Designing a nanobody against an anti-sigma factor antagonist

How does a binder cover a surface that is both oily and charged? This site on an anti-sigma factor antagonist from Actinomycetes is mostly helical, and it sets leucine and valine beside arginine. A binder has to shield the nonpolar side chains from water while leaving the charged ones with partners or solvent.

Target sequence: MQIAAEQYDRGHFRVVAVSGDIDIYSVPSLKCTLLEALDGLPAPIEHHDDSDAVSPMIDGLVLDLSGVTFIDSSGLGVLVGTHRRARTDGVTVRLAGGSEQVRRLLTITGLVRVMPPFVDVDAATTAPIESGASGQR

Starting nanobody (VHH) sequence: QVQLVEYGGGSVQAGGYLRLSCVASGSIESFFEMGWYRQAPGKERELVASILIGGFTDYADSVKGRFTISRDNAKNTVYLQMNSLKPEDTAVYYCAALGPGPYGPTYWGQGTQVTVSS

Predicted starting complex, target first:
Amino acid sequence: MQIAAEQYDRGHFRVVAVSGDIDIYSVPSLKCTLLEALDGLPAPIEHHDDSDAVSPMIDGLVLDLSGVTFIDSSGLGVLVGTHRRARTDGVTVRLAGGSEQVRRLLTITGLVRVMPPFVDVDAATTAPIESGASGQR
Amino acid sequence: QVQLVEYGGGSVQAGGYLRLSCVASGSIESFFEMGWYRQAPGKERELVASILIGGFTDYADSVKGRFTISRDNAKNTVYLQMNSLKPEDTAVYYCAALGPGPYGPTYWGQGTQVTVSS
């Protein structure tokens, strides 16, 4: 039950790519990784940016689930906790990929209502940010 | 605006039990998540238990096997059954609800005191 998590930036998003099982044994490591990824994001701008058109801003987090083979109840708890933390910071977590089983679980639990789902990382990192999605104007 | 009101707090000896209720002013079916948090004096507020719109439940490690969260949609109420209480469970317990969507507000109750004496 090994898990790997790779972080990288693409466009205006921090991507965390997870592979393996998300279960009681991997949850402590994954939780730490996700919280650190969120803590590393720039603070959201409550007003429009009045300074710099070339600012290298990261607007949110993409959680890439394409390599995830299994999620148990502990894993679902980590995802919910990640959303709770992101919500506090005014940031959303986008979901990318995932097996049919994983996507069905996320739909049934309601997570897709608060973490927008995308077919893959490319879609998740290129889709526009809706008004209010990463900050207030 | 959603209001949450907690009931059922009180004092109990170690090994005892309490049942907390959180009554919402509107339908709880629309909230993504409802849950119970607690805060002891001088400590950070911590999640105790939560229940998602889909029925999935999650618990802090310190309460697993002793506490049970449940909901009754017809009564707009979320419950926390607390068994085998310990002095370390002494805290103010807060009900919280996360609104729909990625950016909705978190609603909080006023809190109810739980005191567990040894």

Residues are numbered sequentially along each chain, not by an antibody scheme. All structures and effects on binding here are computed, judged from a model's assessment of the interface rather than measured. Each variant makes one change to the nanobody and is compared with the parent, the best design so far.

What does L52->A in CDR2 do? Prediction: it is very harmful. L52 rests against target V80 and T109, and with alanine the model finds no reliable placement for the binder. The methyl group is probably too short to fill the space leucine occupies.

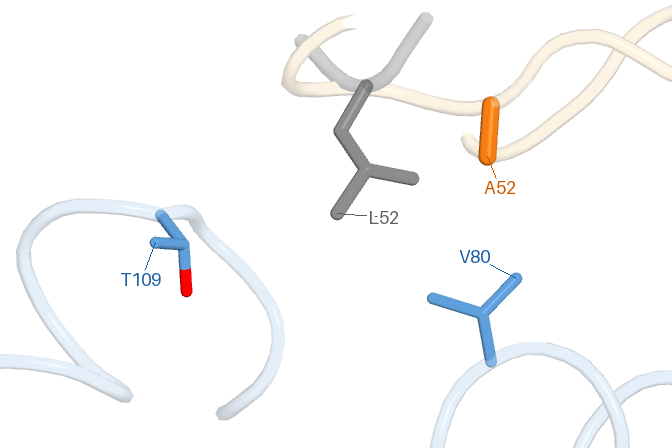
L52->A beside target V80 and T109, with the old side chain gray, the new one orange and target residues blue. The close-ups each come from a single predicted structure, whose polar contacts are dashed; the text follows the consensus of the predictions, so the two can differ.

How does D58->N, also in CDR2, fare? Prediction: the variant is much less likely to bind. D58 only grazes target G77 and R84, yet the complex becomes uncertain without it. Asparagine is similar in size but uncharged, so attraction to R84 may matter even without close contact.

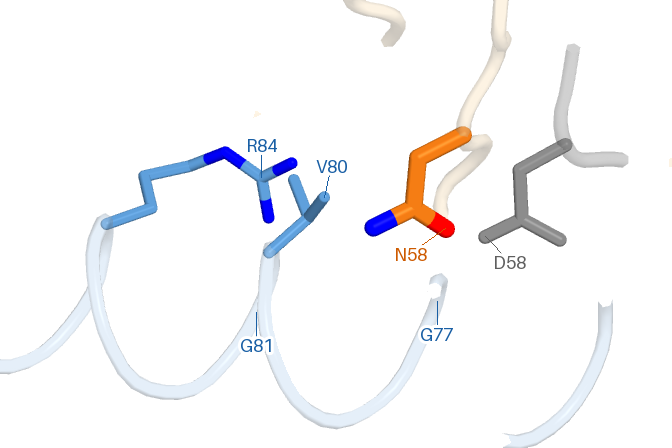
D58->N with target G77, V80 and R84.

What follows from G104->D in CDR3? Prediction: binding is reduced. The G104 backbone hydrogen-bonds to target R87, and the variant has no dependable binding geometry. An acid might seem to suit arginine, but the loop may need glycine's flexibility here.

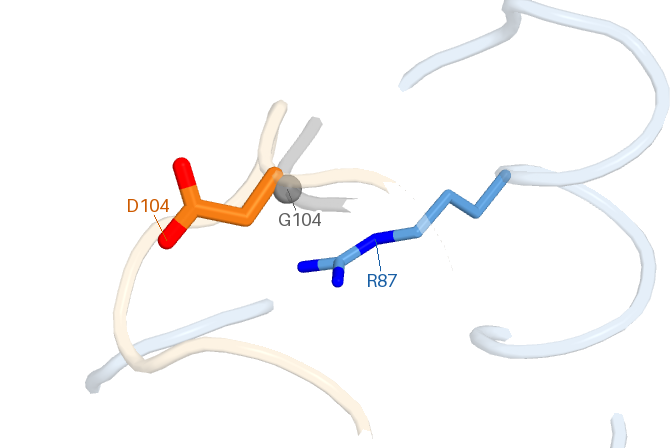
G104->D with target R87.

What about P102->R in the same loop? Prediction: it is strongly deleterious. P102 lies loosely against target H83, R87, T92, R113 and V114, and the model cannot place the arginine variant with confidence. Losing proline's rigidity and adding positive charge near two arginines could both contribute.

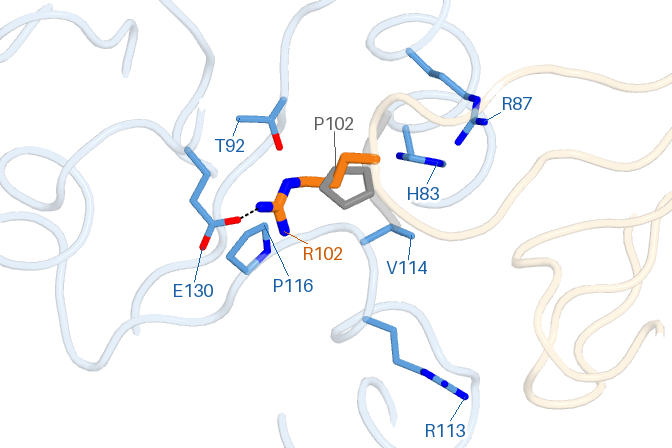
P102->R among target H83, R87, T92, R113 and V114.

How does F32->Y in CDR1 compare? Prediction: it is unfavorable. F32 nestles among target H83, G110, L111 and V114, whereas tyrosine leaves the docking in doubt. The only addition is a hydroxyl, which suggests a snug pocket with little room or use for a polar tip.

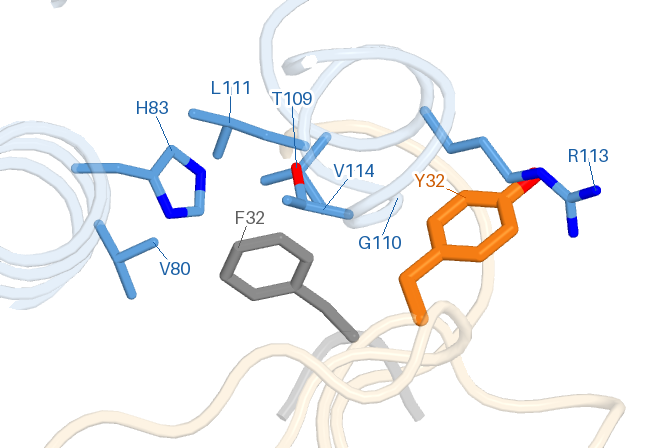
F32->Y with target H83, G110, L111 and V114.

What is the effect of F56->N in CDR2? Prediction: the variant is less likely to bind. The F56 ring covers target S73, L76, G77 and T109, and no trustworthy complex emerges with asparagine. Glycine leaves an open stretch on the target helix that a broad ring probably covers better than a small amide.

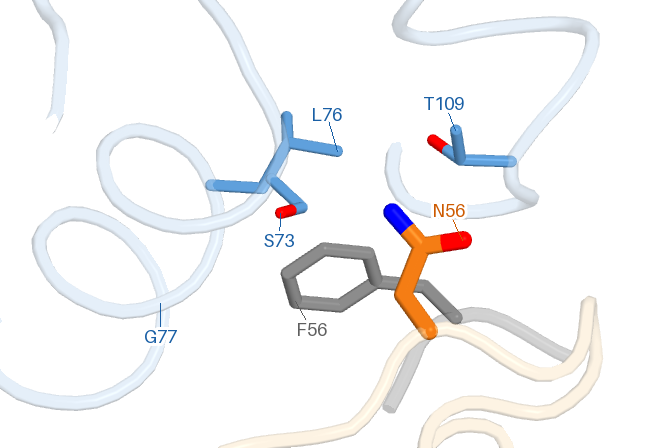
F56->N with target S73, L76, G77 and T109.

What does P100->S do in CDR3? Prediction: it is neutral. P100 just brushes target R87, while serine contacts and hydrogen-bonds to target R113, and binder P102 gains contact with target P116. The new contacts bring no net benefit, perhaps because the loop loses stiffness, and the parent stays.

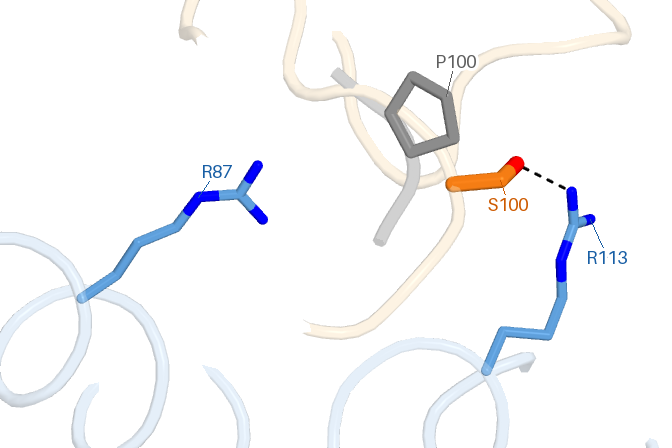
P100->S with target R87 and R113.

And G99->D, next door? Prediction: it is harmful. Both glycine and aspartate hydrogen-bond to target R87 through the backbone, so the contacts do not explain the loss. The added acid forms no salt bridge.

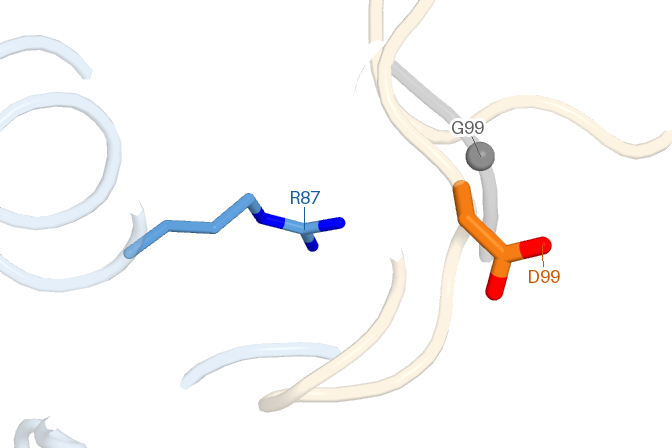
G99->D with target R87.

What happens with Y103->T in CDR3? Prediction: binding is improved. Tyrosine leans on target G90 and T92, while threonine gives up that contact and makes a backbone hydrogen bond to target R87. The smaller side chain may let the loop settle around the arginine. This variant becomes the parent.

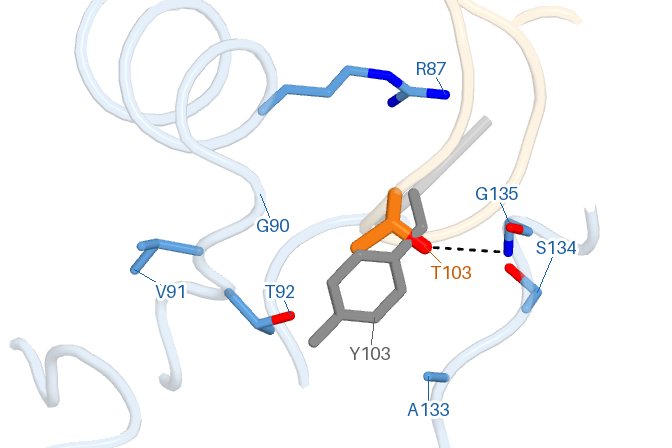
Y103->T near target R87, G90 and T92.

What does G54->P in CDR2 bring? Prediction: it is highly unfavorable. G54 skims target I108 and T109, but proline keeps no consistent contact. Binder I53 loses its packing against target R113, and binder T103 its hydrogen bond to target R87. A new salt bridge from binder D58 to target R84 does not compensate. Proline's restricted backbone probably reshapes the loop and shifts the binder.

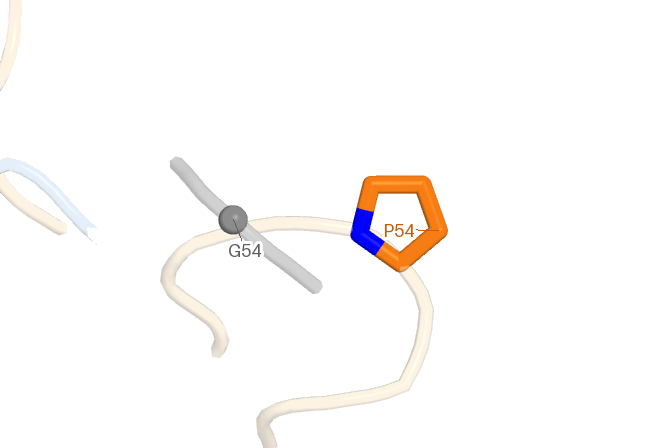
G54->P with the old binder laid onto the new pose and no target residue close enough to draw.

How does S50->G in CDR2 turn out? Prediction: it is beneficial. S50 hydrogen-bonds to target R84 in the starting design but only grazes it in this parent, as does glycine. The gains lie elsewhere: framework L47 now lies against R84, binder D58 forms a salt bridge with it, and binder F56 reaches target V80. The I53 packing on R113 and the T103 bond to R87 are lost. Removing the serine side chain may give R84 room to settle among its partners. The new parent carries Y103->T/S50->G.

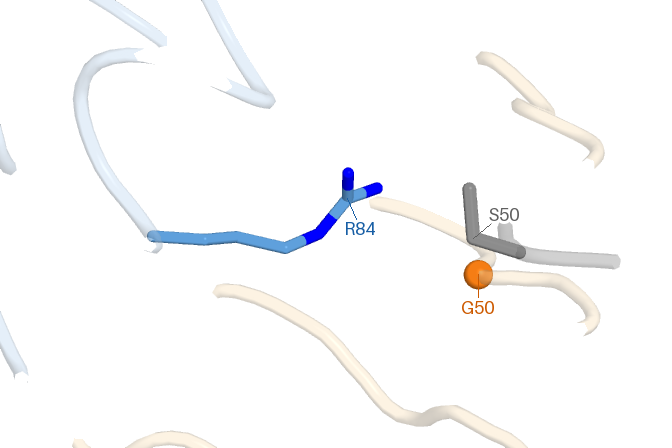
S50->G with target R84.

What comes of G101->W in CDR3? Prediction: binding is greatly reduced. The G101 backbone hydrogen-bonds to target R87, and tryptophan trades that bond for packing against target H83, R87, G90 and V91. Meanwhile binder P102 loses the hold it has in this parent on target T92, V114 and P116. The bulky ring seems to push its neighbor out of place.

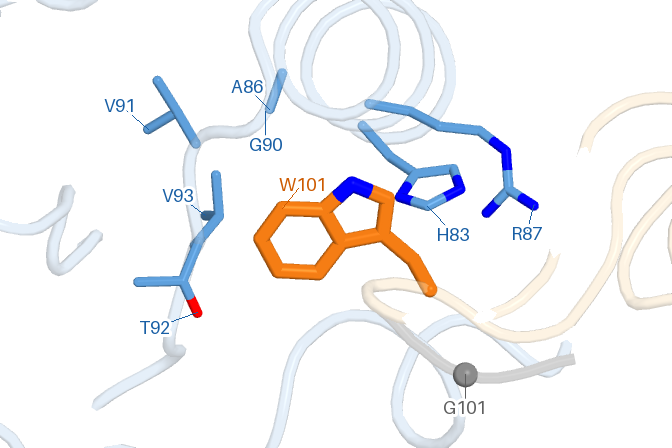
G101->W with target H83, R87, G90 and V91.

What does D58->P do in CDR2? Prediction: it is severely deleterious. D58 now pairs with target R84, and with proline the binder's position becomes uncertain. Proline may distort the backbone, but it also removes the charge, as asparagine does, and both results fit a need for the acid.

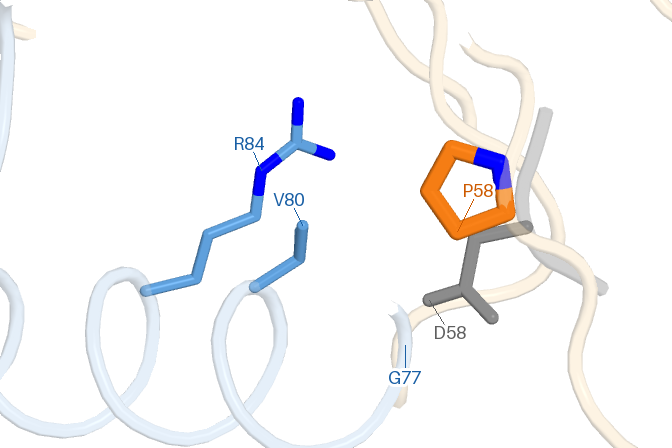
D58->P with target G77, V80 and R84.

How does I53->R in CDR2 fare? Prediction: binding is essentially unchanged. I53 makes only glancing contact with target T109, G110 and R113. Arginine brings a like charge close to R113, while binder F32 gains contact with target V80. That gain may offset the repulsion, or water may screen the charges. The parent is kept.

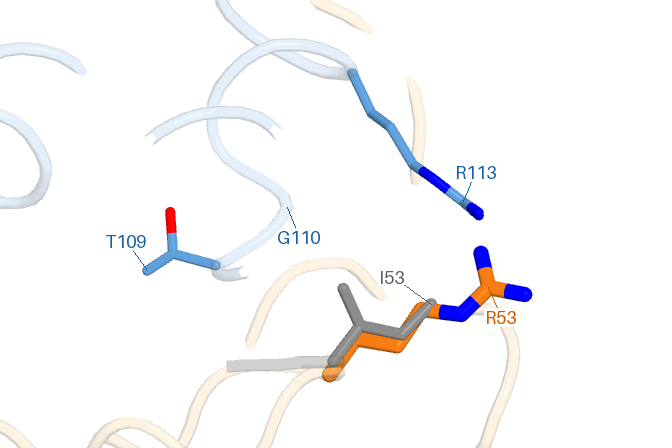
I53->R with target T109, G110 and R113.

What about L52->E in CDR2? Prediction: the variant is far less likely to bind. Leucine's contact with target V80 and T109 gives way to a complex the model cannot settle. Glutamate has the length that alanine lacks, but burying its charge is probably costly, so the position appears to need both bulk and nonpolar character.

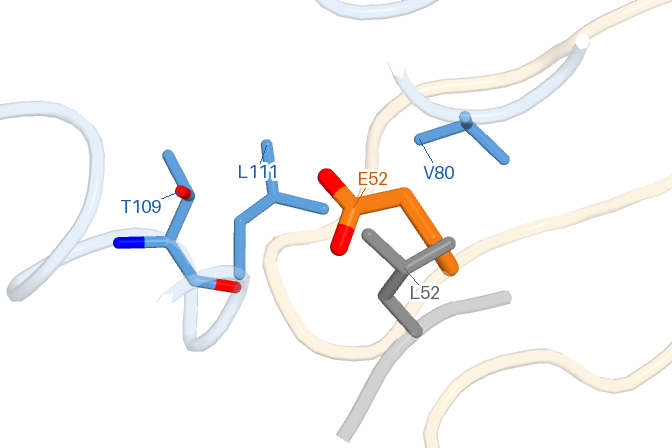
L52->E with target V80, T109 and L111.

The best design overall is Y103->T/S50->G. It is predicted to bind far better than the start, although confidence in its interface is only moderate.

Final sequence: QVQLVEYGGGSVQAGGYLRLSCVASGSIESFFEMGWYRQAPGKERELVAGILIGGFTDYADSVKGRFTISRDNAKNTVYLQMNSLKPEDTAVYYCAALGPGPTGPTYWGQGTQVTVSS

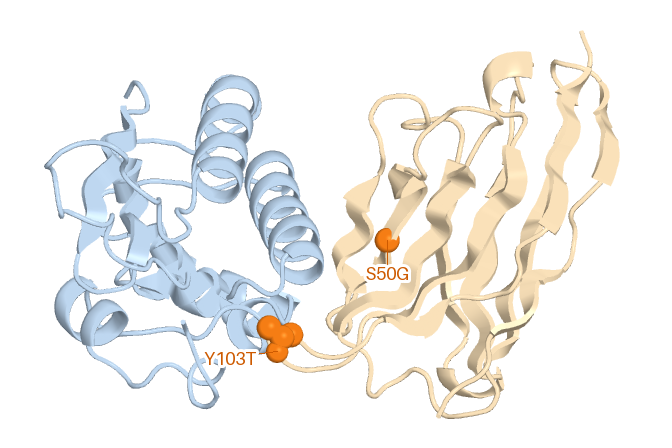
The final complex, with the target pale blue, the binder pale orange and the side chains that differ from the start as orange spheres.

What, then, does this target want? The predictions favor nonpolar side chains of the right size: binder F32 against target H83, G110, L111 and V114, binder L52 against V80 and T109, and binder F56 over S73, L76, G77 and V80. The smaller or more polar replacements tried at these positions all reduce predicted binding.

The two central arginines favor different partners. Target R84 takes salt bridges from binder E33 and D58 and packing from L47, with glycine preferred to serine at binder position 50. Target R87 takes backbone hydrogen bonds from binder G99, G101 and G104 and packing from L98, while binder P102 rests on target T92, V114 and P116. E33, L47 and L98 are never varied, so their importance is inferred from contacts alone.

The predictions favor threonine over tyrosine at binder position 103 and tolerate the changes tried at 53 and 100. They argue against removing the charge at 58, putting proline at 54 or arginine at 102, and adding acids or bulk at the CDR3 glycines that hold R87.